The binder covers a patch of an archaeal HAD family hydrolase where strands meet neighbouring helices and loops. This surface mixes nonpolar side chains with exposed backbone and several acidic groups. The binder is a nanobody, and residues are numbered sequentially along each chain, not by an antibody scheme.

Target sequence: MGRIEVVSFDMEGTLVDPGFSNLIWEEDIPRLYAEQRGIGLGAARERVLGEYTEVGEDRPEWYDVDYWFRRLGLPGDWRELLERRRDACRAYPEARGVLERLRDRHVLIVTSNTIREFLEVQLGDLDEFFAHVFSAPSDFGEVKKSTGFYLRICRMTGTAPTAMAHVGDHPRFDYEAPRQLGIEAFLLSRSGKDEGDHVVQDLREFERRLEMLEDPADR

Starting nanobody: QVQLQESGGGLVQAGGSLRLSCAASGITFRRNIMAWYRQTPGKQRERIAIILARGYTNYVDSVKGRFTISRDDAKNTMYLQMNSLIPEDTAVYYCNLIHFGKYGVDEFWGRGTQVTVSS

A model of the two together, with the target as the first chain:
Amino acid sequence: MGRIEVVSFDMEGTLVDPGFSNLIWEEDIPRLYAEQRGIGLGAARERVLGEYTEVGEDRPEWYDVDYWFRRLGLPGDWRELLERRRDACRAYPEARGVLERLRDRHVLIVTSNTIREFLEVQLGDLDEFFAHVFSAPSDFGEVKKSTGFYLRICRMTGTAPTAMAHVGDHPRFDYEAPRQLGIEAFLLSRSGKDEGDHVVQDLREFERRLEMLEDPADR
Amino acid sequence: QVQLQESGGGLVQAGGSLRLSCAASGITFRRNIMAWYRQTPGKQRERIAIILARGYTNYVDSVKGRFTISRDDAKNTMYLQMNSLIPEDTAVYYCNLIHFGKYGVDEFWGRGTQVTVSS
């Protein structure tokens, strides 16, 4: 049995592209606002994005779709909106193959900054690979994946931090935060703009780096 | 509303075996984290075995190789097979379930079952 028992994945930018969320927050909600107020879409988009900025990403309300529907006076059921956009969810091409190869040797989990309803739609067929899906906002009322968030996950799963690996695309939340506990953290840079020993460009490279940790002699 | 009920405890001679069961009602096991704890008088509860969805398990060193945790999601029941019992295993054993609900994480406990290992 190798050293790494649990492998944690960020969702957007790592397993799936952010297109689904972008459509919901930046197109669909502004469109509903425009229709409700009888104004042009451009004006509505400016107002809605301005409202997002006023609240800011550090507040719990940032992720709370019910709050935004109330604040913006939007009609309807936002859950139906998510379902109508299901076909906008796109897993990265290598994601399924990497998960298939890792599932037999590791416990796979998702750790995400987005709400559970988004995760449920975005996971799609990938759901079968994961023992647990953790949502910082939905499960713990937390805005960001802090070092404390990762410590809690390690404790809840019975996993020593040094027996966990994590991959995600945010320098602070996916690399710096987990690294402080001794988690084997890799920064995923699909654009290639980031540099460093723990930077990987896709999940196949992450898989190879993980294998090197497990058994260097068999590489 | 959620209830966990342990069974299968009792008195057993050293070297013997017991199988503990934890039946859940009012909740299903899917995606829940489950564990067995034990407690001797005057000490804090100790988590001795944990089982995640899809069957990943972990144990404390003192029971590794002797105890096996398992779950049967169809029966909504978790088990602890305890082999090669020693007097130090004498304790009240508790079932624990962590549920990931729509509005957060809830933790549930059983009432406990006594296991006594005689020399």

At the start, CDR1 lies against target Asp127 and His132, CDR2 reaches from target Ala131 to Thr157, and CDR3 covers target Phe134, Asp139, Phe140 and Met156. All structures and binding effects here, however plausible, are computed rather than measured.

## Trial 1: position 50

With leucine in place of Ile50 in CDR2, binding to the target would be expected to improve. Both isomers rest against target Thr157, but with leucine, binder Tyr56 gains contact with target Val6, and binder Asn58 with target Gly158. Moving the side chain's branch away from the backbone may let CDR2 settle more closely. This variant becomes the running best.

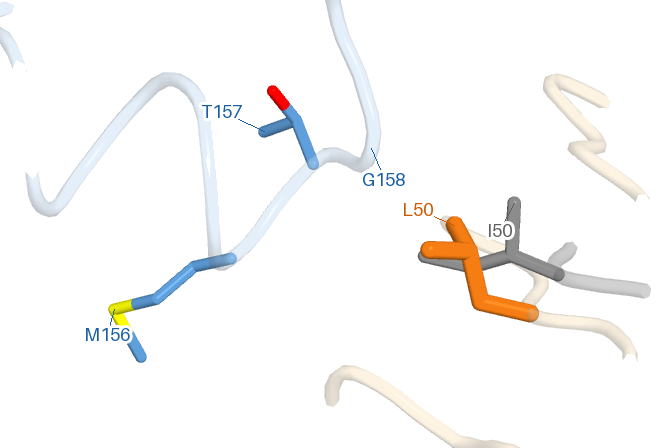
Leucine (orange, new) in place of Ile50 (gray, old), with target Met156, Thr157 and Gly158 in blue. Only one of the repeated predictions is pictured each time, with dashes for its possible hydrogen bonds; the text counts only contacts that most of the models share.

## Trial 2: position 50

By the model's reckoning, serine in place of Leu50 gives a much weaker binder than the running best. Leucine sits against target Thr157, whereas the short, polar serine hardly reaches it, and binder Leu52 also loses contact with target Ala131. The position seems to need nonpolar bulk, so Leu50 stays.

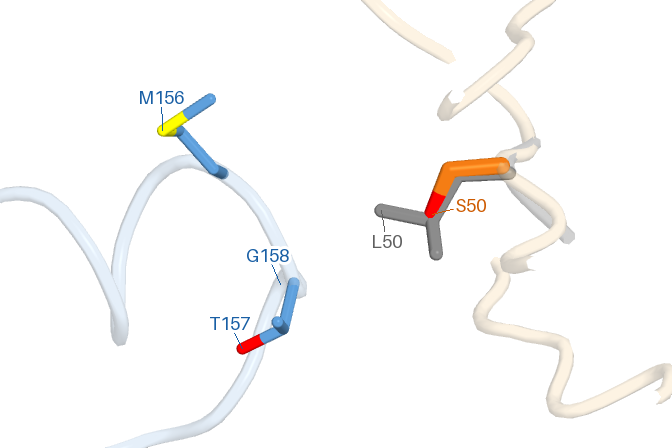
Serine in place of Leu50, beside target Met156, Thr157 and Gly158.

## Trial 3: positions 53 and 56

Per the model, leucine in place of Ala53 with tryptophan in place of Tyr56 probably impairs recognition of the target. Binder residue 53 still touches target Ala131. Tryptophan keeps tyrosine's contacts with target Val107 and Thr157, but loses Val6 and the hydrogen bond to Thr159. The extra bulk may fit CDR2 poorly, though neither substitution is tested alone. Both are dropped.

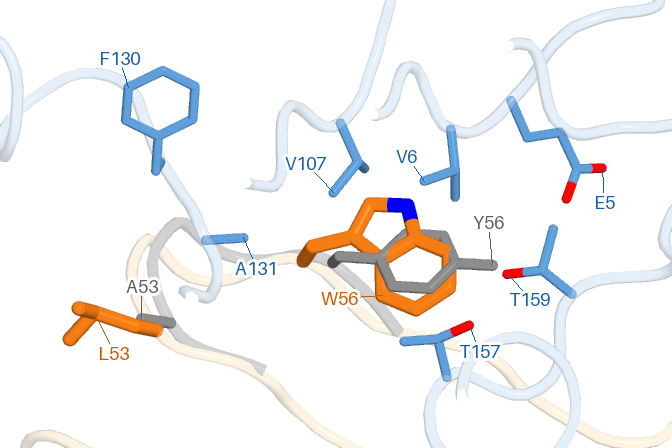
Tryptophan in place of Tyr56 and leucine in place of Ala53, near target Val6, Val107, Ala131, Thr157 and Thr159.

## Trial 4: positions 31 and 50

The variant with glycine in place of Arg31 and isoleucine in place of Leu50 is predicted to bind far more weakly than the running best. In CDR1, Arg31 forms a salt bridge with target Asp127 and hydrogen bonds to target Asp127, Phe130 and His132; glycine only grazes His132. Binder Arg54 picks up a salt bridge to Asp127 but leaves target Glu128. Isoleucine still meets target Thr157, yet reverses the favourable substitution of trial 1, so the loss cannot be assigned to glycine. Neither is kept.

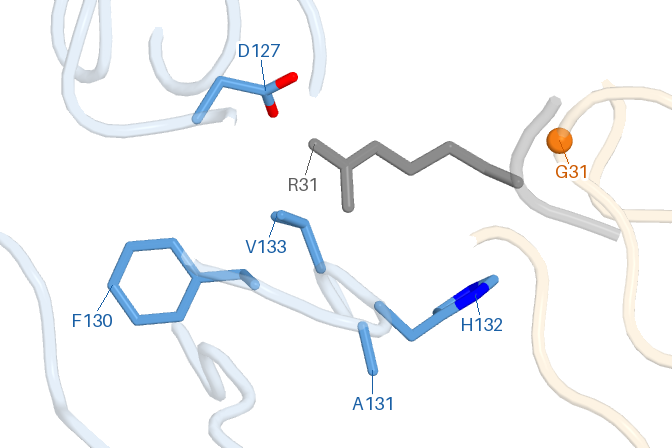
Glycine in place of Arg31, near target Asp127, Phe130 and His132.

## Trial 5: positions 54 and 58

If asparagine stood in place of Arg54 and tyrosine in place of Asn58, predicted binding would be severely compromised. In the running best, Arg54 hydrogen-bonds to the backbone of target Asp127 and Glu128, and Asn58 to that of target Gly158. The variant cannot be placed reliably on the target, so its contacts are unknown. Disturbing both CDR2 attachments together may be too much, and the pair is discarded.

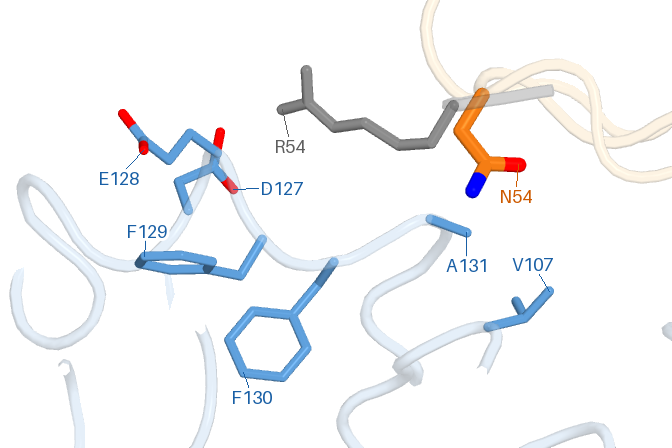
Asparagine in place of Arg54, with target Asp127, Glu128, Phe130 and Ala131.

## Trial 6: positions 31, 52 and 100

Lysine in place of Arg31, methionine in place of Leu52 and tyrosine in place of Phe100 make, by the model's reckoning, a much weaker binder. Lysine preserves arginine's polar bonds, methionine shifts from target Ala131 to His132 and Thr157, and tyrosine touches the same target residues as phenylalanine. Binder Ile33 loses target Phe134 and binder Tyr56 loses target Val6, but the contacts do little to explain so large a drop. The running best is unchanged.

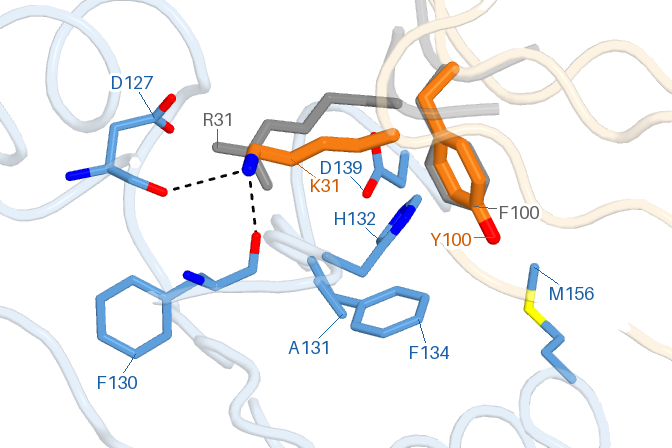
Tyrosine in place of Phe100 and lysine in place of Arg31, near target Asp127, His132, Phe134, Asp139 and Met156.

## Trial 7: positions 31, 54 and 98

Per the model, combining glycine in place of Arg31, lysine in place of Arg54 and leucine in place of Ile98 probably enhances recognition. Glycine gives up the salt bridge to target Asp127. Lysine stays against target Glu128 and Ala131 without arginine's hydrogen bonds, and leucine keeps the contact with target Met156.

Meanwhile, binder Gly104 and Val105 gain backbone-to-backbone hydrogen bonds with target Ser138 and Asp139. These may help, but each also appears in a variant predicted to bind more weakly, so the explanation is incomplete. All three substitutions enter the running best, with no separate credit.

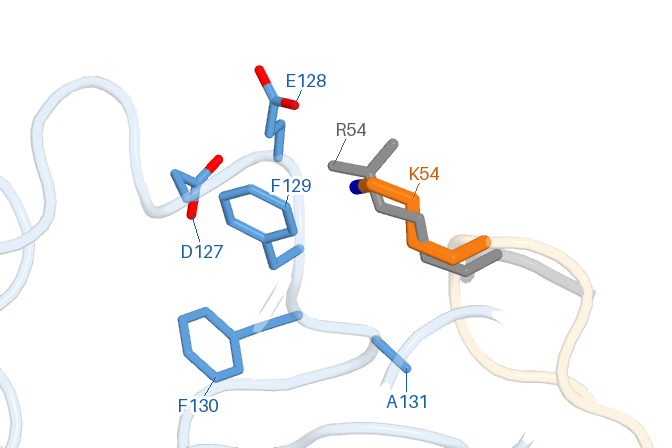
Lysine in place of Arg54, near target Asp127, Glu128 and Ala131.

## Trial 8: position 50

With serine in place of Leu50, this variant is expected to show far weaker binding than the new running best. Firm contact with target Thr157 dwindles to a light touch, binder Tyr56 loses its hydrogen bond to that residue's backbone, and binder Lys54 leaves target Glu128. As in trial 2, leucine appears to support the surrounding loop, and it is retained.

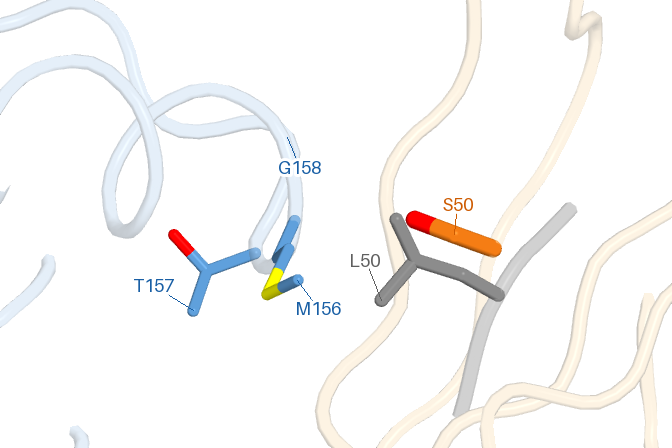
Serine in place of Leu50, with target Met156, Thr157 and Gly158.

## Trial 9: position 100

If tyrosine alone were put in place of Phe100, binding would be expected to suffer badly. This CDR3 phenylalanine nestles among target His132, Phe134, Asp139 and Met156, while the variant yields no trustworthy complex. The only addition is a hydroxyl, which may lack room or a bonding partner there. It could also have contributed to the result of trial 6. Phe100 stays.

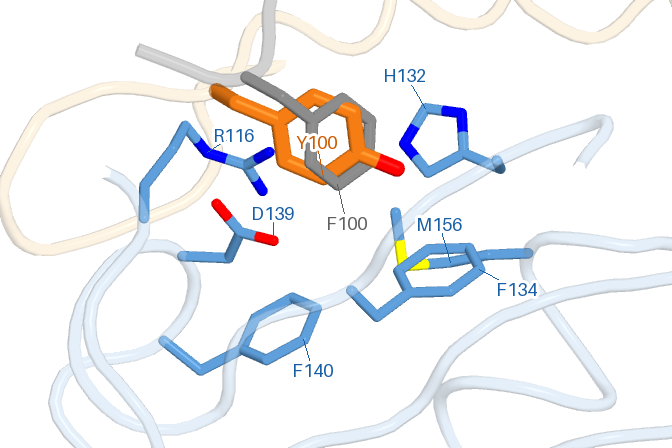
Tyrosine in place of Phe100, with target His132, Phe134, Asp139 and Met156.

## Trial 10: position 102

By the model's reckoning, arginine in place of Lys102 gives about as good a binder as the running best. Arginine adds a salt bridge to target Glu117 but, like lysine, lies near the positive charge of target Arg79. An exposed ion pair may be worth little when water competes for both partners. Lys102 is kept.

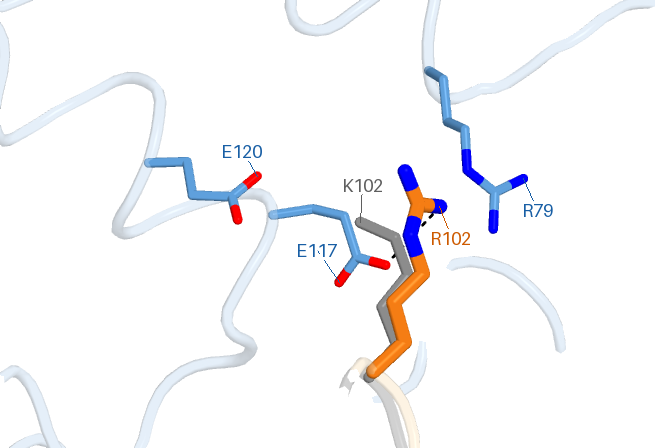
Arginine in place of Lys102, near target Arg79, Glu117 and Glu120.

## Trial 11: positions 33, 100 and 102

Per the model, leucine in place of each of Ile33, Phe100 and Lys102 probably impairs recognition severely. Binder Ile33 and Phe100 both lean on target His132 and Phe134, while Lys102 sits near target Arg79. No dependable arrangement emerges for the variant. Reshaping the shared nonpolar contact plausibly outweighs any relief of charge repulsion, though the effects cannot be separated. None is carried forward.

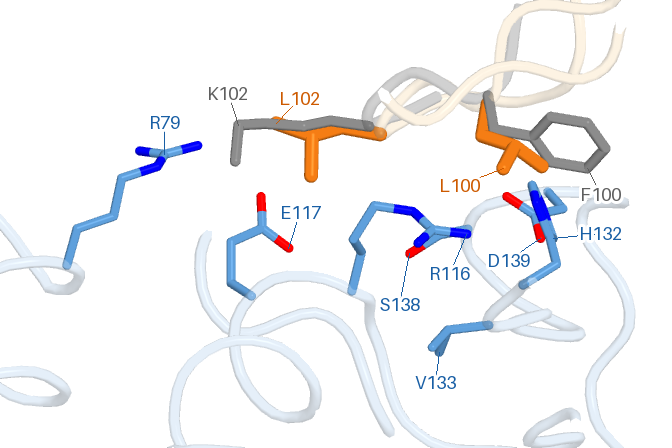
Leucine in place of Phe100 and Lys102, overlaid on the earlier design's pose, near target Arg79, His132 and Asp139.

## Trial 12: positions 53 and 56

The variant with serine in place of Ala53 and glycine in place of Tyr56 is predicted to show stronger binding than the running best. Serine keeps alanine's backbone bond to target Ala131, and its hydroxyl adds hydrogen bonds to that residue's backbone and to target His132. Glycine gives up tyrosine's contacts with target Val6, Thr157 and Thr159, and only brushes Val107.

Binder Lys54 leaves target Glu128 for a salt bridge with Asp127 and hydrogen bonds to the backbone of Asp127 and Phe130. A more flexible loop may allow this polar network to form. The two substitutions join the running best together.

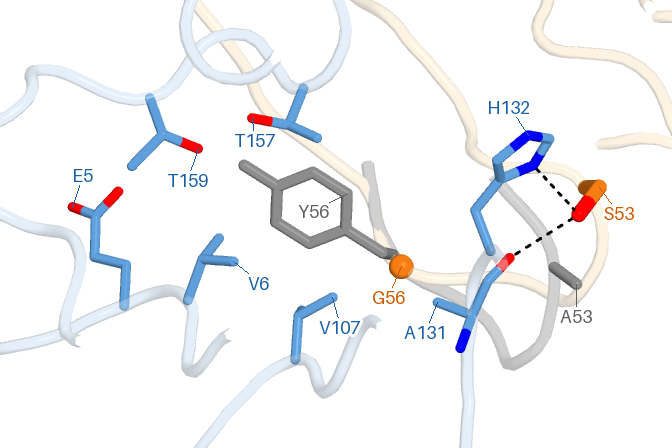
Glycine in place of Tyr56 and serine in place of Ala53, near target Val107, Ala131, His132 and Thr157.

## Trial 13: position 57

With alanine in place of Thr57, predicted binding would be essentially untouched. Neither residue makes lasting contact with the target, which likely explains the indifference even within CDR2. Thr57 remains.

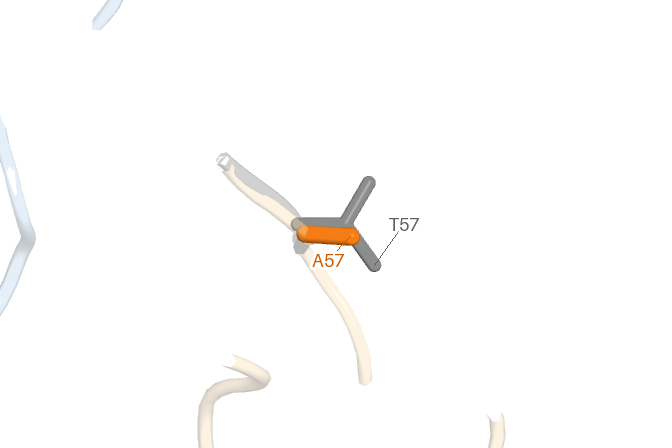
Alanine in place of Thr57, with no target residue close enough to draw.

## Trial 14: position 52

The model reckons the variant with proline in place of Leu52 a far weaker binder than the running best. Leucine spans target Ala131 and Thr157, whereas the proline variant finds no convincing placement. Proline has less reach, restricts the backbone and lacks an amide hydrogen, any of which could upset CDR2. Leu52 is retained.

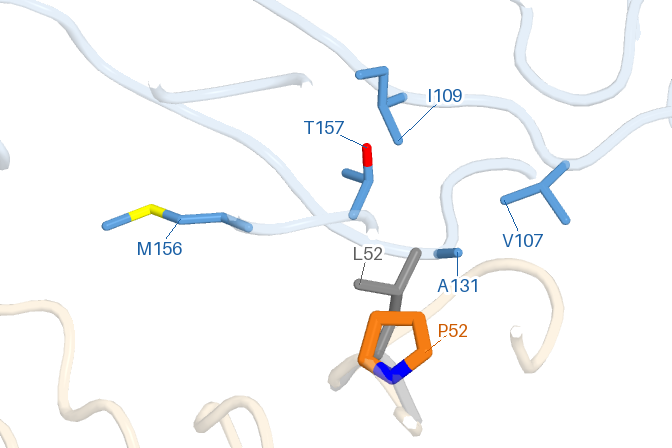
Proline in place of Leu52, overlaid on the earlier design's pose, near target Val107, Ile109, Ala131 and Thr157.

## Trial 15: positions 50, 52 and 58

Glycine in place of Leu50, isoleucine in place of Leu52 and aspartate in place of Asn58 probably impair recognition greatly, per the model. The nanobody adopts a different pose. Glycine loses target Thr157, isoleucine leaves target Ala131 and Thr157 to skim Arg155 and Gly158, and aspartate trades the hydrogen bond to target Gly158 for a faint touch on Arg155. Losing these neighbouring supports together may unseat CDR2. All three substitutions are dropped.

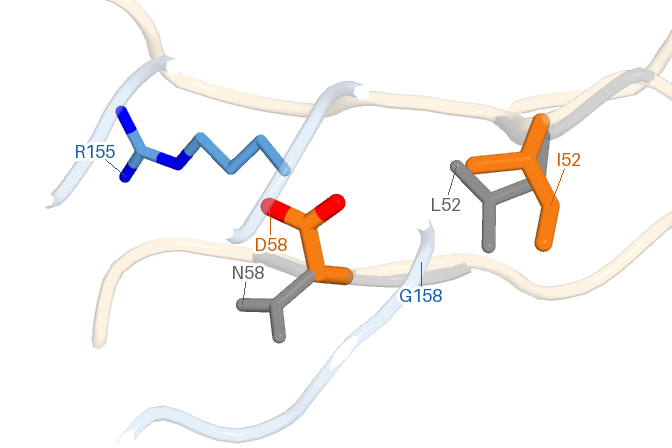
Isoleucine in place of Leu52 and aspartate in place of Asn58, with the old binder overlaid on the new pose, near target Arg155 and Gly158.

## Trial 16: position 50

The variant with alanine in place of Leu50 is expected to bind more weakly than the running best. Where leucine presses on target Thr157, alanine makes only glancing contact with it and its neighbours. A new salt bridge from binder Lys64 to target Glu5 apparently does not compensate. Being nonpolar seems insufficient without reach, and Leu50 stays.

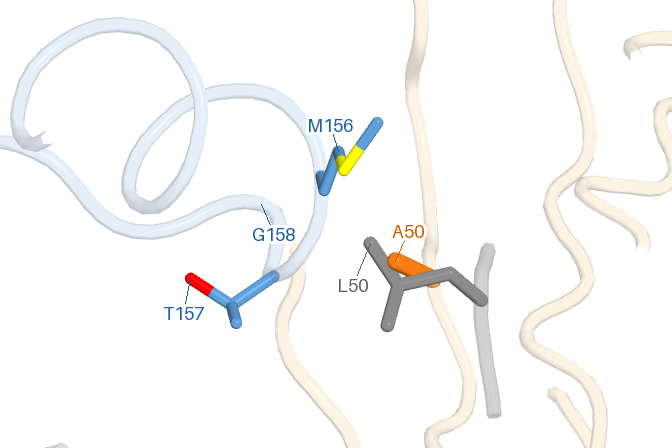
Alanine in place of Leu50, beside target Met156, Thr157 and Gly158.

## Trial 17: positions 31 and 53

If valine were put in place of Gly31 and arginine in place of Ser53, modelled binding would be heavily compromised. Valine, like glycine, scarcely meets target His132. Arginine exchanges serine's hydrogen bonds to target Ala131 and His132 for a salt bridge with Asp127 and a bond to the Phe130 backbone. Binder Lys54 loses its own hold on Asp127, and binder Leu52 loses target Thr157. Arginine may simply displace its neighbour, though its effect is not isolated. Neither substitution is kept.

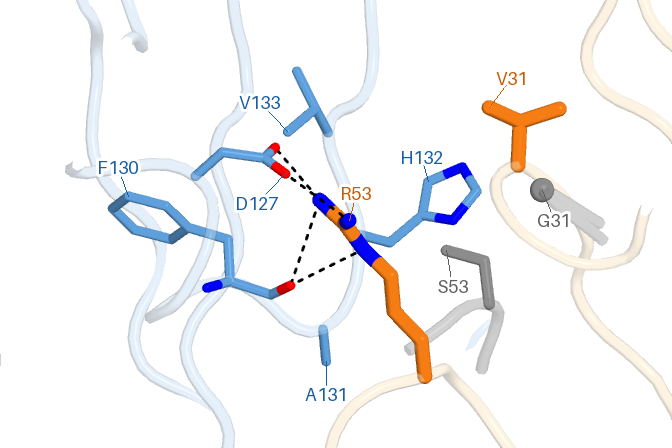
Arginine in place of Ser53 and valine in place of Gly31, near target Asp127, Phe130, Ala131 and His132.

## The resulting design

The overall best is the design from trial 12, predicted to bind far better than the start, with a confidently modelled interface. It carries Gly31, Leu50, Ser53, Lys54, Gly56 and Leu98.

Final nanobody: QVQLQESGGGLVQAGGSLRLSCAASGITFRGNIMAWYRQTPGKQRERIALILSKGGTNYVDSVKGRFTISRDDAKNTMYLQMNSLIPEDTAVYYCNLLHFGKYGVDEFWGRGTQVTVSS

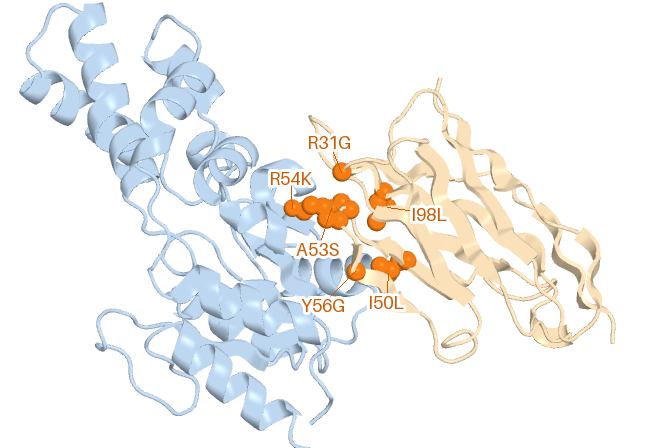
The whole final complex, with the target pale blue, the binder pale orange and side chains that differ from the start as orange spheres.

The predictions favour closely fitted nonpolar side chains: leucine at binder position 50 against target Thr157, leucine at 52 spanning target Ala131 and Thr157, and phenylalanine at 100 beside binder Ile33 on target His132 and Phe134. Binder Leu98 covers target Met156.

Around these they favour polar bonds, many to the target's backbone. A small hydroxyl-bearing residue at binder position 53 bonds to target Ala131 and His132, a positive side chain at 54 meets target Asp127, and asparagine at 58 bonds to target Gly158, although these preferences rest on combined substitutions. The CDR3 backbone pairs with target Ser138 and Asp139. Large side chains at binder positions 31 and 56 can be spared in suitable combinations, and the single substitutions at 57 and 102 matter little.

The predictions argue against small residues at binder position 50, proline at 52 and tyrosine at 100, and, less certainly, against bulky residues at 53.